The site considered here on an Actinomycetes inorganic pyrophosphatase poses a problem of mixed chemistry. A helix displays small and branched hydrophobic side chains among glutamates, and the loops beside it mix prolines and aliphatic residues with more acids. A nanobody has to cover the greasy patches without burying a charge that has no partner.

The target sequence: MTGTSDRYFAALDELVGTSRVVIDRPAGTAHPRVPQAIYPLDYGYLDGTTGGDGDGIDVFVGVEEGLGVVGVLLTADVAKRDVEVKVLLDCSALEIVAARAFVSEVLEIGGVLVRRSPEREQAG

The starting nanobody: EVQLVESGGGLVQAGGSLRLFCAASGFTFSNVLAAWLRQAPGKRREWVALIDAGGSTYYADSVKDRFTISRDNAKNTVSLQMNSLKPEDTAIYFCARKSPGKGLLWGQGTQVTVSS

Computed backbone of the complex, before any changes:
Amino acid sequence: MTGTSDRYFAALDELVGTSRVVIDRPAGTAHPRVPQAIYPLDYGYLDGTTGGDGDGIDVFVGVEEGLGVVGVLLTADVAKRDVEVKVLLDCSALEIVAARAFVSEVLEIGGVLVRRSPEREQAG
Amino acid sequence: EVQLVESGGGLVQAGGSLRLFCAASGFTFSNVLAAWLRQAPGKRREWVALIDAGGSTYYADSVKDRFTISRDNAKNTVSLQMNSLKPEDTAIYFCARKSPGKGLLWGQGTQVTVSS
């Protein structure tokens, strides 16, 4: 499990590093179809990539600049008949919790958090 | 100039309570992310409590049910009520708030020391 996850996140690092992050749903703004749902974090996409719906890969952007990709949310939306990956970029531990709660509890979309594994072997 | 100033820190015995305040000046922060972080000697800074733009609150496991973050938009303040304090809560506590277009703003920190 862990070795495959390392390659997955390394690939996401490269996609993020070679793509422009575009924020089109700033924190504090309402979801376009669920007006009571307020985005807890900046949300947008990686320009130049292809996500599940043909647009760029979705991303939540936290406030810890330089932290990088810390995980993903895997979403399955039965009403839209859609599965997606949402990248967690620069998110602190509590921002990860907020993003997951937004998807699963506020938007009521099936979601699984996959955190990036810390380095198993402590190398200096 | 936007400034965040923490207050309310000090020395308290284990089992006691403190309330930290974070006042903002130079800009009114309504419904934006606010948080408290702490840094103990020899440790990395950790996120302790967060209130998101929608008003939901989140806590580190180590402080859950003992600490409460709240926001007063009318006074432009964020507070952290800390109950049942333990020596391991000893740290410098920092207020942080998201500013639109400017990223995260930090205060200077306030020392909390919990004696056994």
């Amino acid at each position: 499990m862990t070795g495959t996850s390392d390659r997955y996140f390394a690939a996401l690092d490269e996609l993020v590093g070679t793509s422009r992050v575009v924020i089109d749903r700033p924190a504090g703004t309402a979801h376009p179809r669920v007006p009571q749902a307020i985005y807890p974090l900046d949300y947008g996409y990686l320009d130049g990539t292809t996500g599940g719906d043909g647009d760029g890969i979705d991303v939540f952007v936290g406030v810890e600049e330089g932290l990088g990709v810390v995980g993903v949310l895997l979403t399955a939306d039965v009403a839209k008949r859609d599965v997606e990956v949402k990248v967690l970029l620069d998110c602190s531990a509590l921002e990860i919790v907020a993003a997951r709660a937004f998807v699963s509890e506020v938007l009521e979309i099936g979601g699984v958090l996959v955190r990036r594994s810390p380095e198993r072997e402590q190398a200096g | 100039e936007v400034q965040l100033v923490e207050s309310g820190g000090g020395l308290v015995q284990a089992g006691g309570s403190l309330r930290l305040f974070c006042a903002a000046s130079g800009f009114t922060f309504s419904n934006v992310l606010a948080a408290w972080l702490r840094q103990a000697p020899g440790k990395r800074r950790e996120w302790v409590a967060l209130i998101d733009a929608g008003g939901s609150t989140y806590y580190a496991d180590s402080v859950k049910d003992r600490f409460t973050i709240s926001r007063d938009n009318a006074k432009n303040t964020v507070s952290l009520q800390m109950n049942s304090l333990k020596p391991e809560d000893t740290a410098i506590y920092f207020c942080a708030r998201k500013s639109p277009g400017k990223g995260l703003l930090w205060g200077q920190g306030t020392q909390v020391t919990v004696s056994s």

Every structure and verdict below was computed, and none has been checked by experiment. Numbering runs sequentially along each chain rather than following an antibody scheme.

At the start, the nanobody's framework residue W47 sat against target V63, E64, S92 and L94. From CDR2, L50 and Y58 met the target helix while D52 and A53 touched the loops. L33 in CDR1 lay on target E95, and K98 and L104 in CDR3 on target V63. Each mutant was compared with the working design, the best found up to that point.

The first mutant changed L to T at position 50, A to E at 53 and Y to S at 58, and was a far poorer predicted binder. No reliable pose emerged. L50 had covered target L94 and Y58 target V97 and A98, so smaller polar side chains may have left the helix exposed, though the new acid near target A27 could also have contributed.

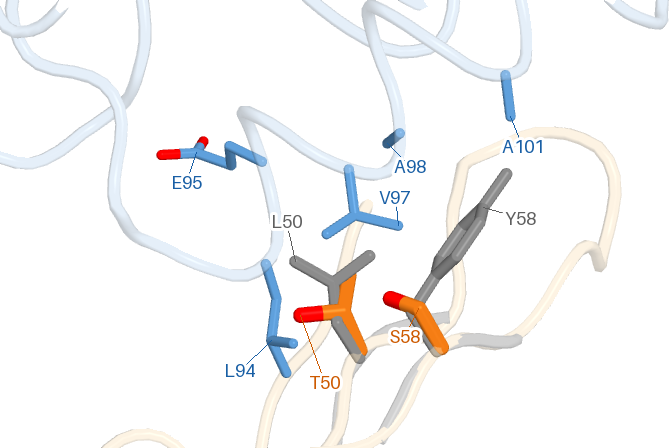
Y58S and L50T, overlaid on the earlier pose near target L94, V97 and A98, with old side chains gray, new ones orange and target residues blue. Only one of the repeated predictions is pictured each time, with dashes for its possible hydrogen bonds; the discussion ignores those that don't recur across predictions.

Changing L to F at position 50 and Y to F at 58 was predicted to destabilize the complex severely. Both substitutions kept hydrophobic side chains facing the helix, yet the nanobody could not be placed with confidence. A rigid ring may fit poorly against target L94, or the tyrosine hydroxyl may have mattered.

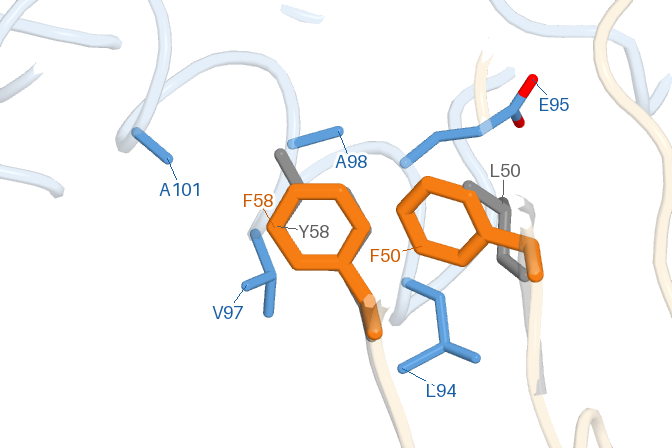
Y58F and L50F, overlaid on the earlier pose beside target L94, V97 and A98.

Next came F to L at position 29 with D to Y at 52, giving a much poorer predicted binder. Its pose was uncertain. F29 had made no steady contact, whereas D52 rested on target P40, where a large ring may have been hard to accommodate.

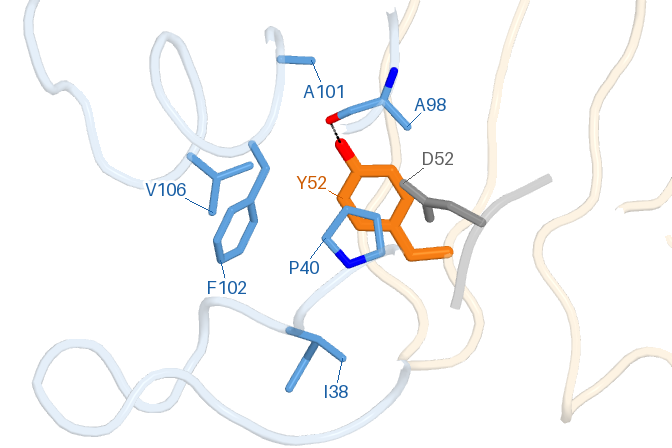
D52Y near target I38, P40, A98 and F102.

A mutant with L to Q at position 50, G to N at 54 and Y to D at 58 was predicted to destabilize the complex greatly. It had no dependable pose. The substitutions put polar groups where the nanobody had faced target L94, I38 and V97, plausibly costing hydration without offering hydrogen bonds in return.

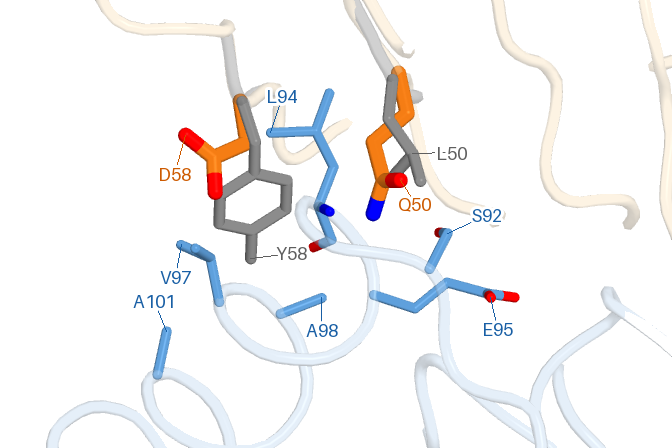
Y58D and L50Q, overlaid on the earlier pose by target L94, V97 and A98.

Combining F to L at position 29, A to M at 34 and G to A at 54 produced a better predicted binder. Positions 29 and 34 made no steady target contact before or after, but A54 packed against target I38, which glycine had only grazed. A53 also gained target P40, and Y58 gained target L94. The added methyl group suited a hydrophobic neighbour, although the other substitutions could have helped from within the fold. All three entered the working design.

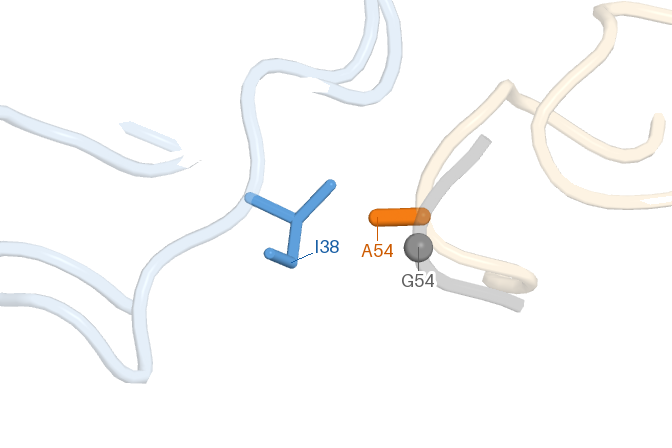
G54A beside target I38.

With L to S at position 50, A to G at 53 and Y to R at 59, the complex was predicted to be strongly destabilized. The modelling gave no trustworthy pose. L50 had been covering target L94 and E95, while A53 touched target A27 and shared a backbone hydrogen bond with target P40. Trimming both probably removed packing and loosened CDR2, and the arginine's part was unclear.

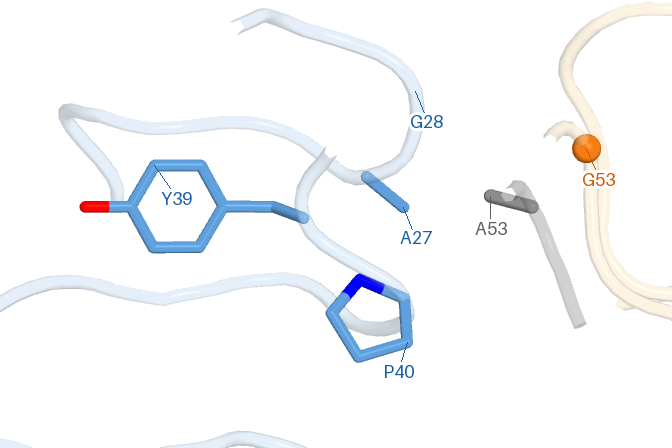
A53G, overlaid on the earlier pose near target A27 and P40.

Another mutant carried L to F at position 50, Y to L at 58 and L to F at 104. It was a far poorer predicted binder, again without a credible pose. The original side chains had fitted against the target's helix and V63, and exchanging one hydrophobic shape for another evidently did not preserve that fit.

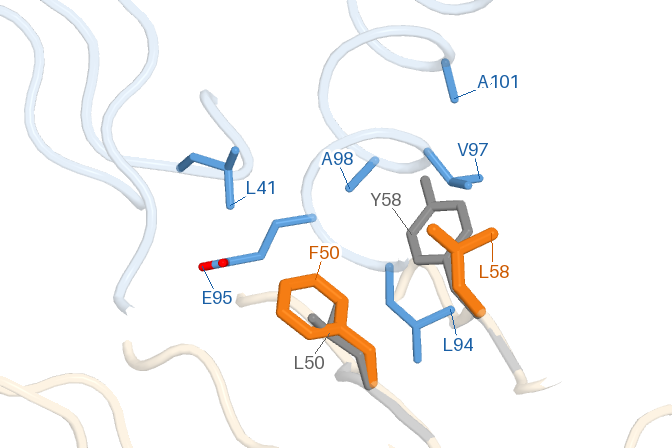
Y58L and L50F, overlaid on the earlier pose near target L94, V97 and A98.

Changing N to M at position 31 and K to L at 102 was predicted to destabilize the complex sharply. M31 only skimmed target G28, and L102 lost the lysine's contact with target E65, removing a positive charge from an acidic neighbourhood. Elsewhere, L33 left target E95 and A53 left target A27.

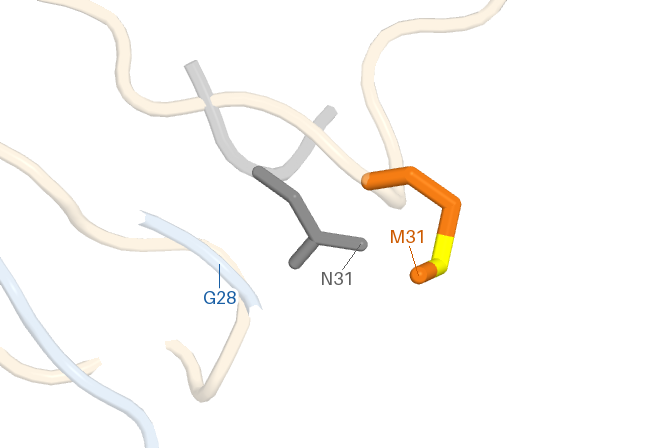
N31M beside target G28.

The single substitution of G to N at position 103 made a poorer predicted binder. Glycine had brushed target V63 and E65, whereas asparagine brushed only E65, and the nanobody shifted. CDR3 may need the flexibility of glycine here, since the light contacts explained little.

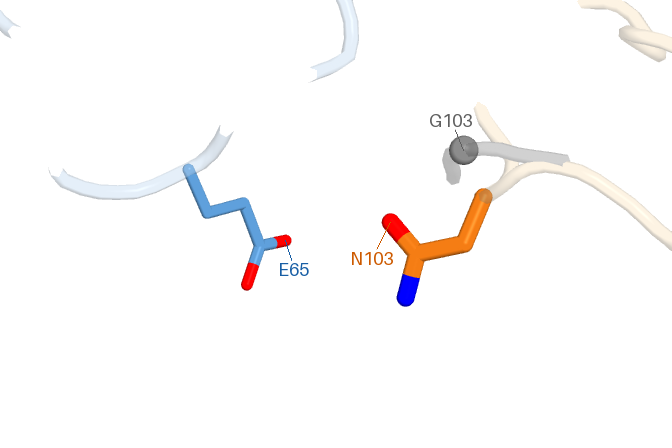
G103N near target E65, with the old binder overlaid on the new pose.

Replacing D with L at position 52 was predicted to stabilize the complex. The aspartate had pressed on target P40, while leucine only lightly touched target P40 and A98. The pose shifted, bringing W47 onto target E95, A53 onto target I38 and K98 onto target A27, at the expense of some earlier contacts. The likely benefit was removing a charge from nonpolar surroundings. L52 was carried forward.

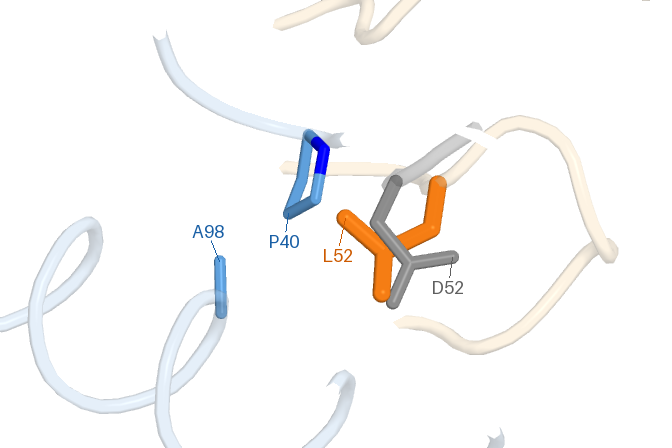
D52L near target P40 and A98, with the old binder overlaid on the new pose.

Going from Y to A at position 59 gave a better predicted binder. Either side chain merely grazed target L94, but L52 now settled against target A98. The effect was probably indirect, perhaps a small adjustment of CDR2. A59 joined the working design.

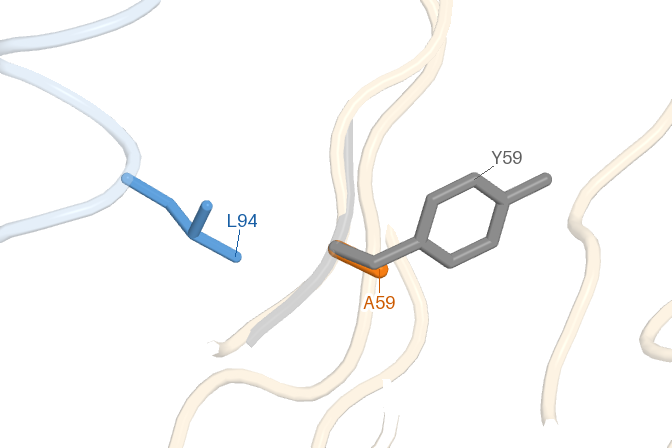
Y59A beside target L94.

A mutant with A to G at position 59 and G to D at 101 was a poorer predicted binder. Position 59 still brushed target L94, but the hydrogen bond from the backbone of G101 to target D42 disappeared. An aspartate could have been repelled by that acid or could have reshaped the loop.

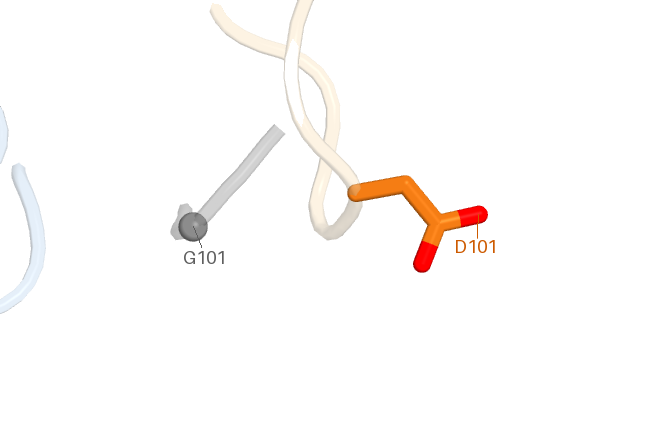
G101D, with the old binder overlaid on the new pose and no target residue close enough to draw.

Together, L to Y at position 33 and L to M at 52 were predicted to stabilize the complex. L33 had rested on target P40, whereas Y33 lay against target L41 and E95 and hydrogen bonded to the glutamate. M52 reached target P40 as well as A98. N31 also gained a hydrogen bond to the backbone of target G28, although W47 lost one to target S92. Tyrosine offered both a ring and a donor to a mixed patch, and flexible methionine spanned loop and helix. Their shares could not be separated, and both were kept.

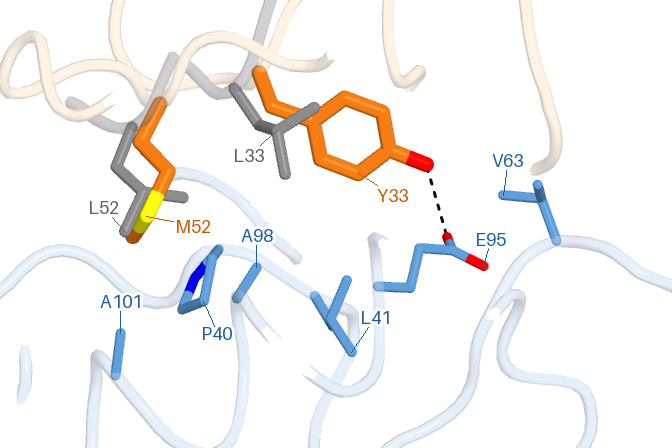
L33Y and L52M among target P40, L41, E95 and A98.

Changing Y to S at position 33 and L to D at 104 yielded a much poorer predicted binder. No pose could be trusted. Serine was probably too short to replace the tyrosine at target L41 and E95, and aspartate put a charge where leucine had covered target V63.

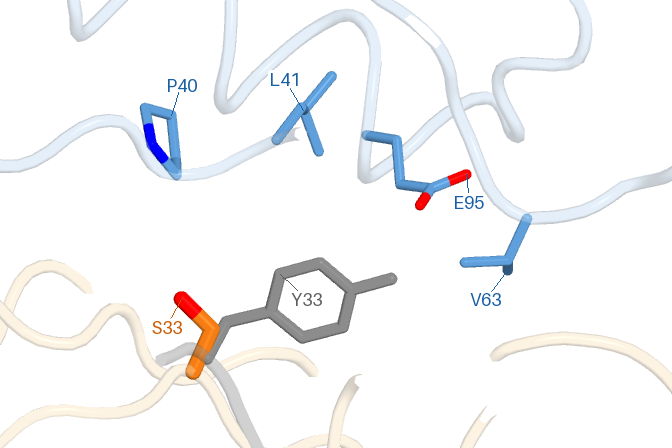
Y33S, overlaid on the earlier pose near target L41 and E95.

Three starting residues returned with Y to L at position 33, M to D at 52 and A to G at 54, a combination predicted to destabilize the complex heavily. L33 kept target L41 but lost E95, and D52 kept target P40 but lost A98. N31's hydrogen bond vanished too. Extra helix contacts from Y58 apparently did not compensate.

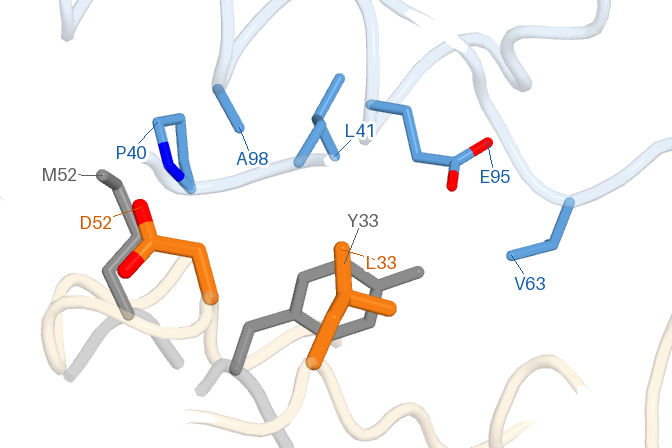
Y33L and M52D among target P40, L41, E95 and A98.

Pairing Y to S at position 33 with Y to W at 58 made a far poorer predicted binder, with no settled pose. The loss of the ring at target L41 and E95 might have been enough, so the fit of tryptophan against target V97 remained an open question.

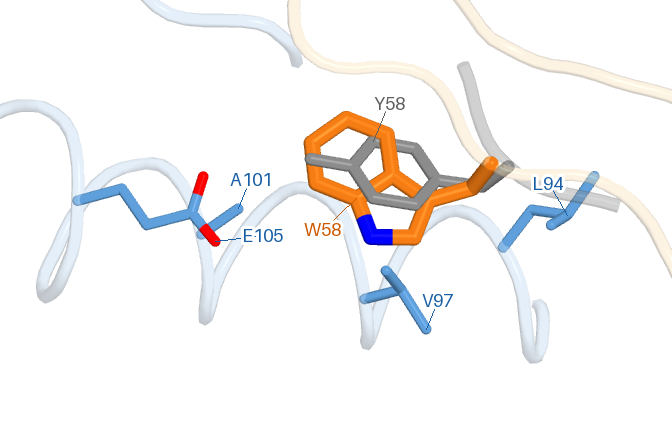
Y58W near target L94, V97 and A101.

Substituting N to D at position 31 and Y to D at 58 was predicted to destabilize the complex badly. D58 stayed on target V97 and formed a salt bridge with target R100. However, D31 could not donate a side-chain hydrogen bond to the backbone of target G28, and in the shifted pose Y33 left target L41 and E95. The new ion pair seemingly did not repay those losses.

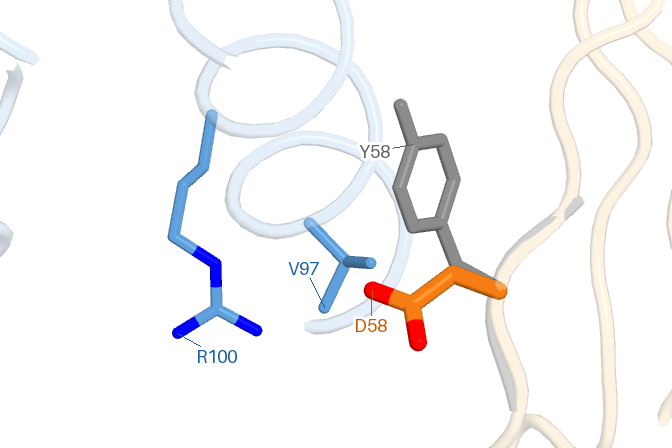
Y58D by target V97 and R100, with the old binder overlaid on the new pose.

The mutant with V to N at position 32 and K to R at 102 was a much poorer predicted binder. Position 32 still skimmed target A27 and G28, while position 102 exchanged light contact with target D42 and V63 for E65. P100 lost target A27 and G101 lost its hydrogen bond to target D42, suggesting that CDR3 had been disturbed.

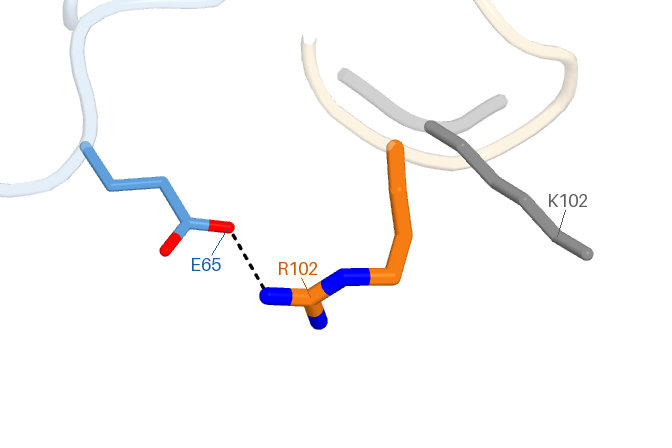
K102R beside target E65.

The best design overall was the one that introduced Y33 and M52, also carrying L29, M34, A54 and A59. It was a far better predicted binder than the start, with a confidently modelled interface.

Its sequence: EVQLVESGGGLVQAGGSLRLFCAASGFTLSNVYMAWLRQAPGKRREWVALIMAAGSTYAADSVKDRFTISRDNAKNTVSLQMNSLKPEDTAIYFCARKSPGKGLLWGQGTQVTVSS

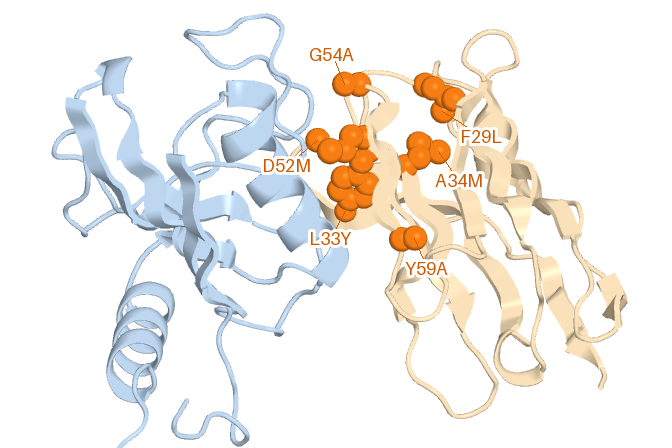
The final complex, with the target pale blue, the nanobody pale orange and side chains that differ from the start as orange spheres.

For this target, the predictions favor well-fitted hydrophobic cover with a few precisely placed polar groups. Nanobody W47, L50 and Y58 cover the helix around target L94 and V97, and L104 covers target V63. Position 52 favors an uncharged, nonaromatic side chain such as leucine or methionine between target P40 and A98. Position 33 suits a tyrosine that can lie on target L41 and donate to E95, and N31 supplies a donor for the target's G28 backbone. Nanobody R45 and K98 pair with target E64 and D42, while glycines at 101 and 103 and a small alanine at 59 seem worth keeping.

The predictions argue against acids facing the hydrophobic patches, shrinking position 33 and disturbing CDR3. Every mutant that altered L50 or Y58 was a far poorer predicted binder, although neither position was ever changed alone.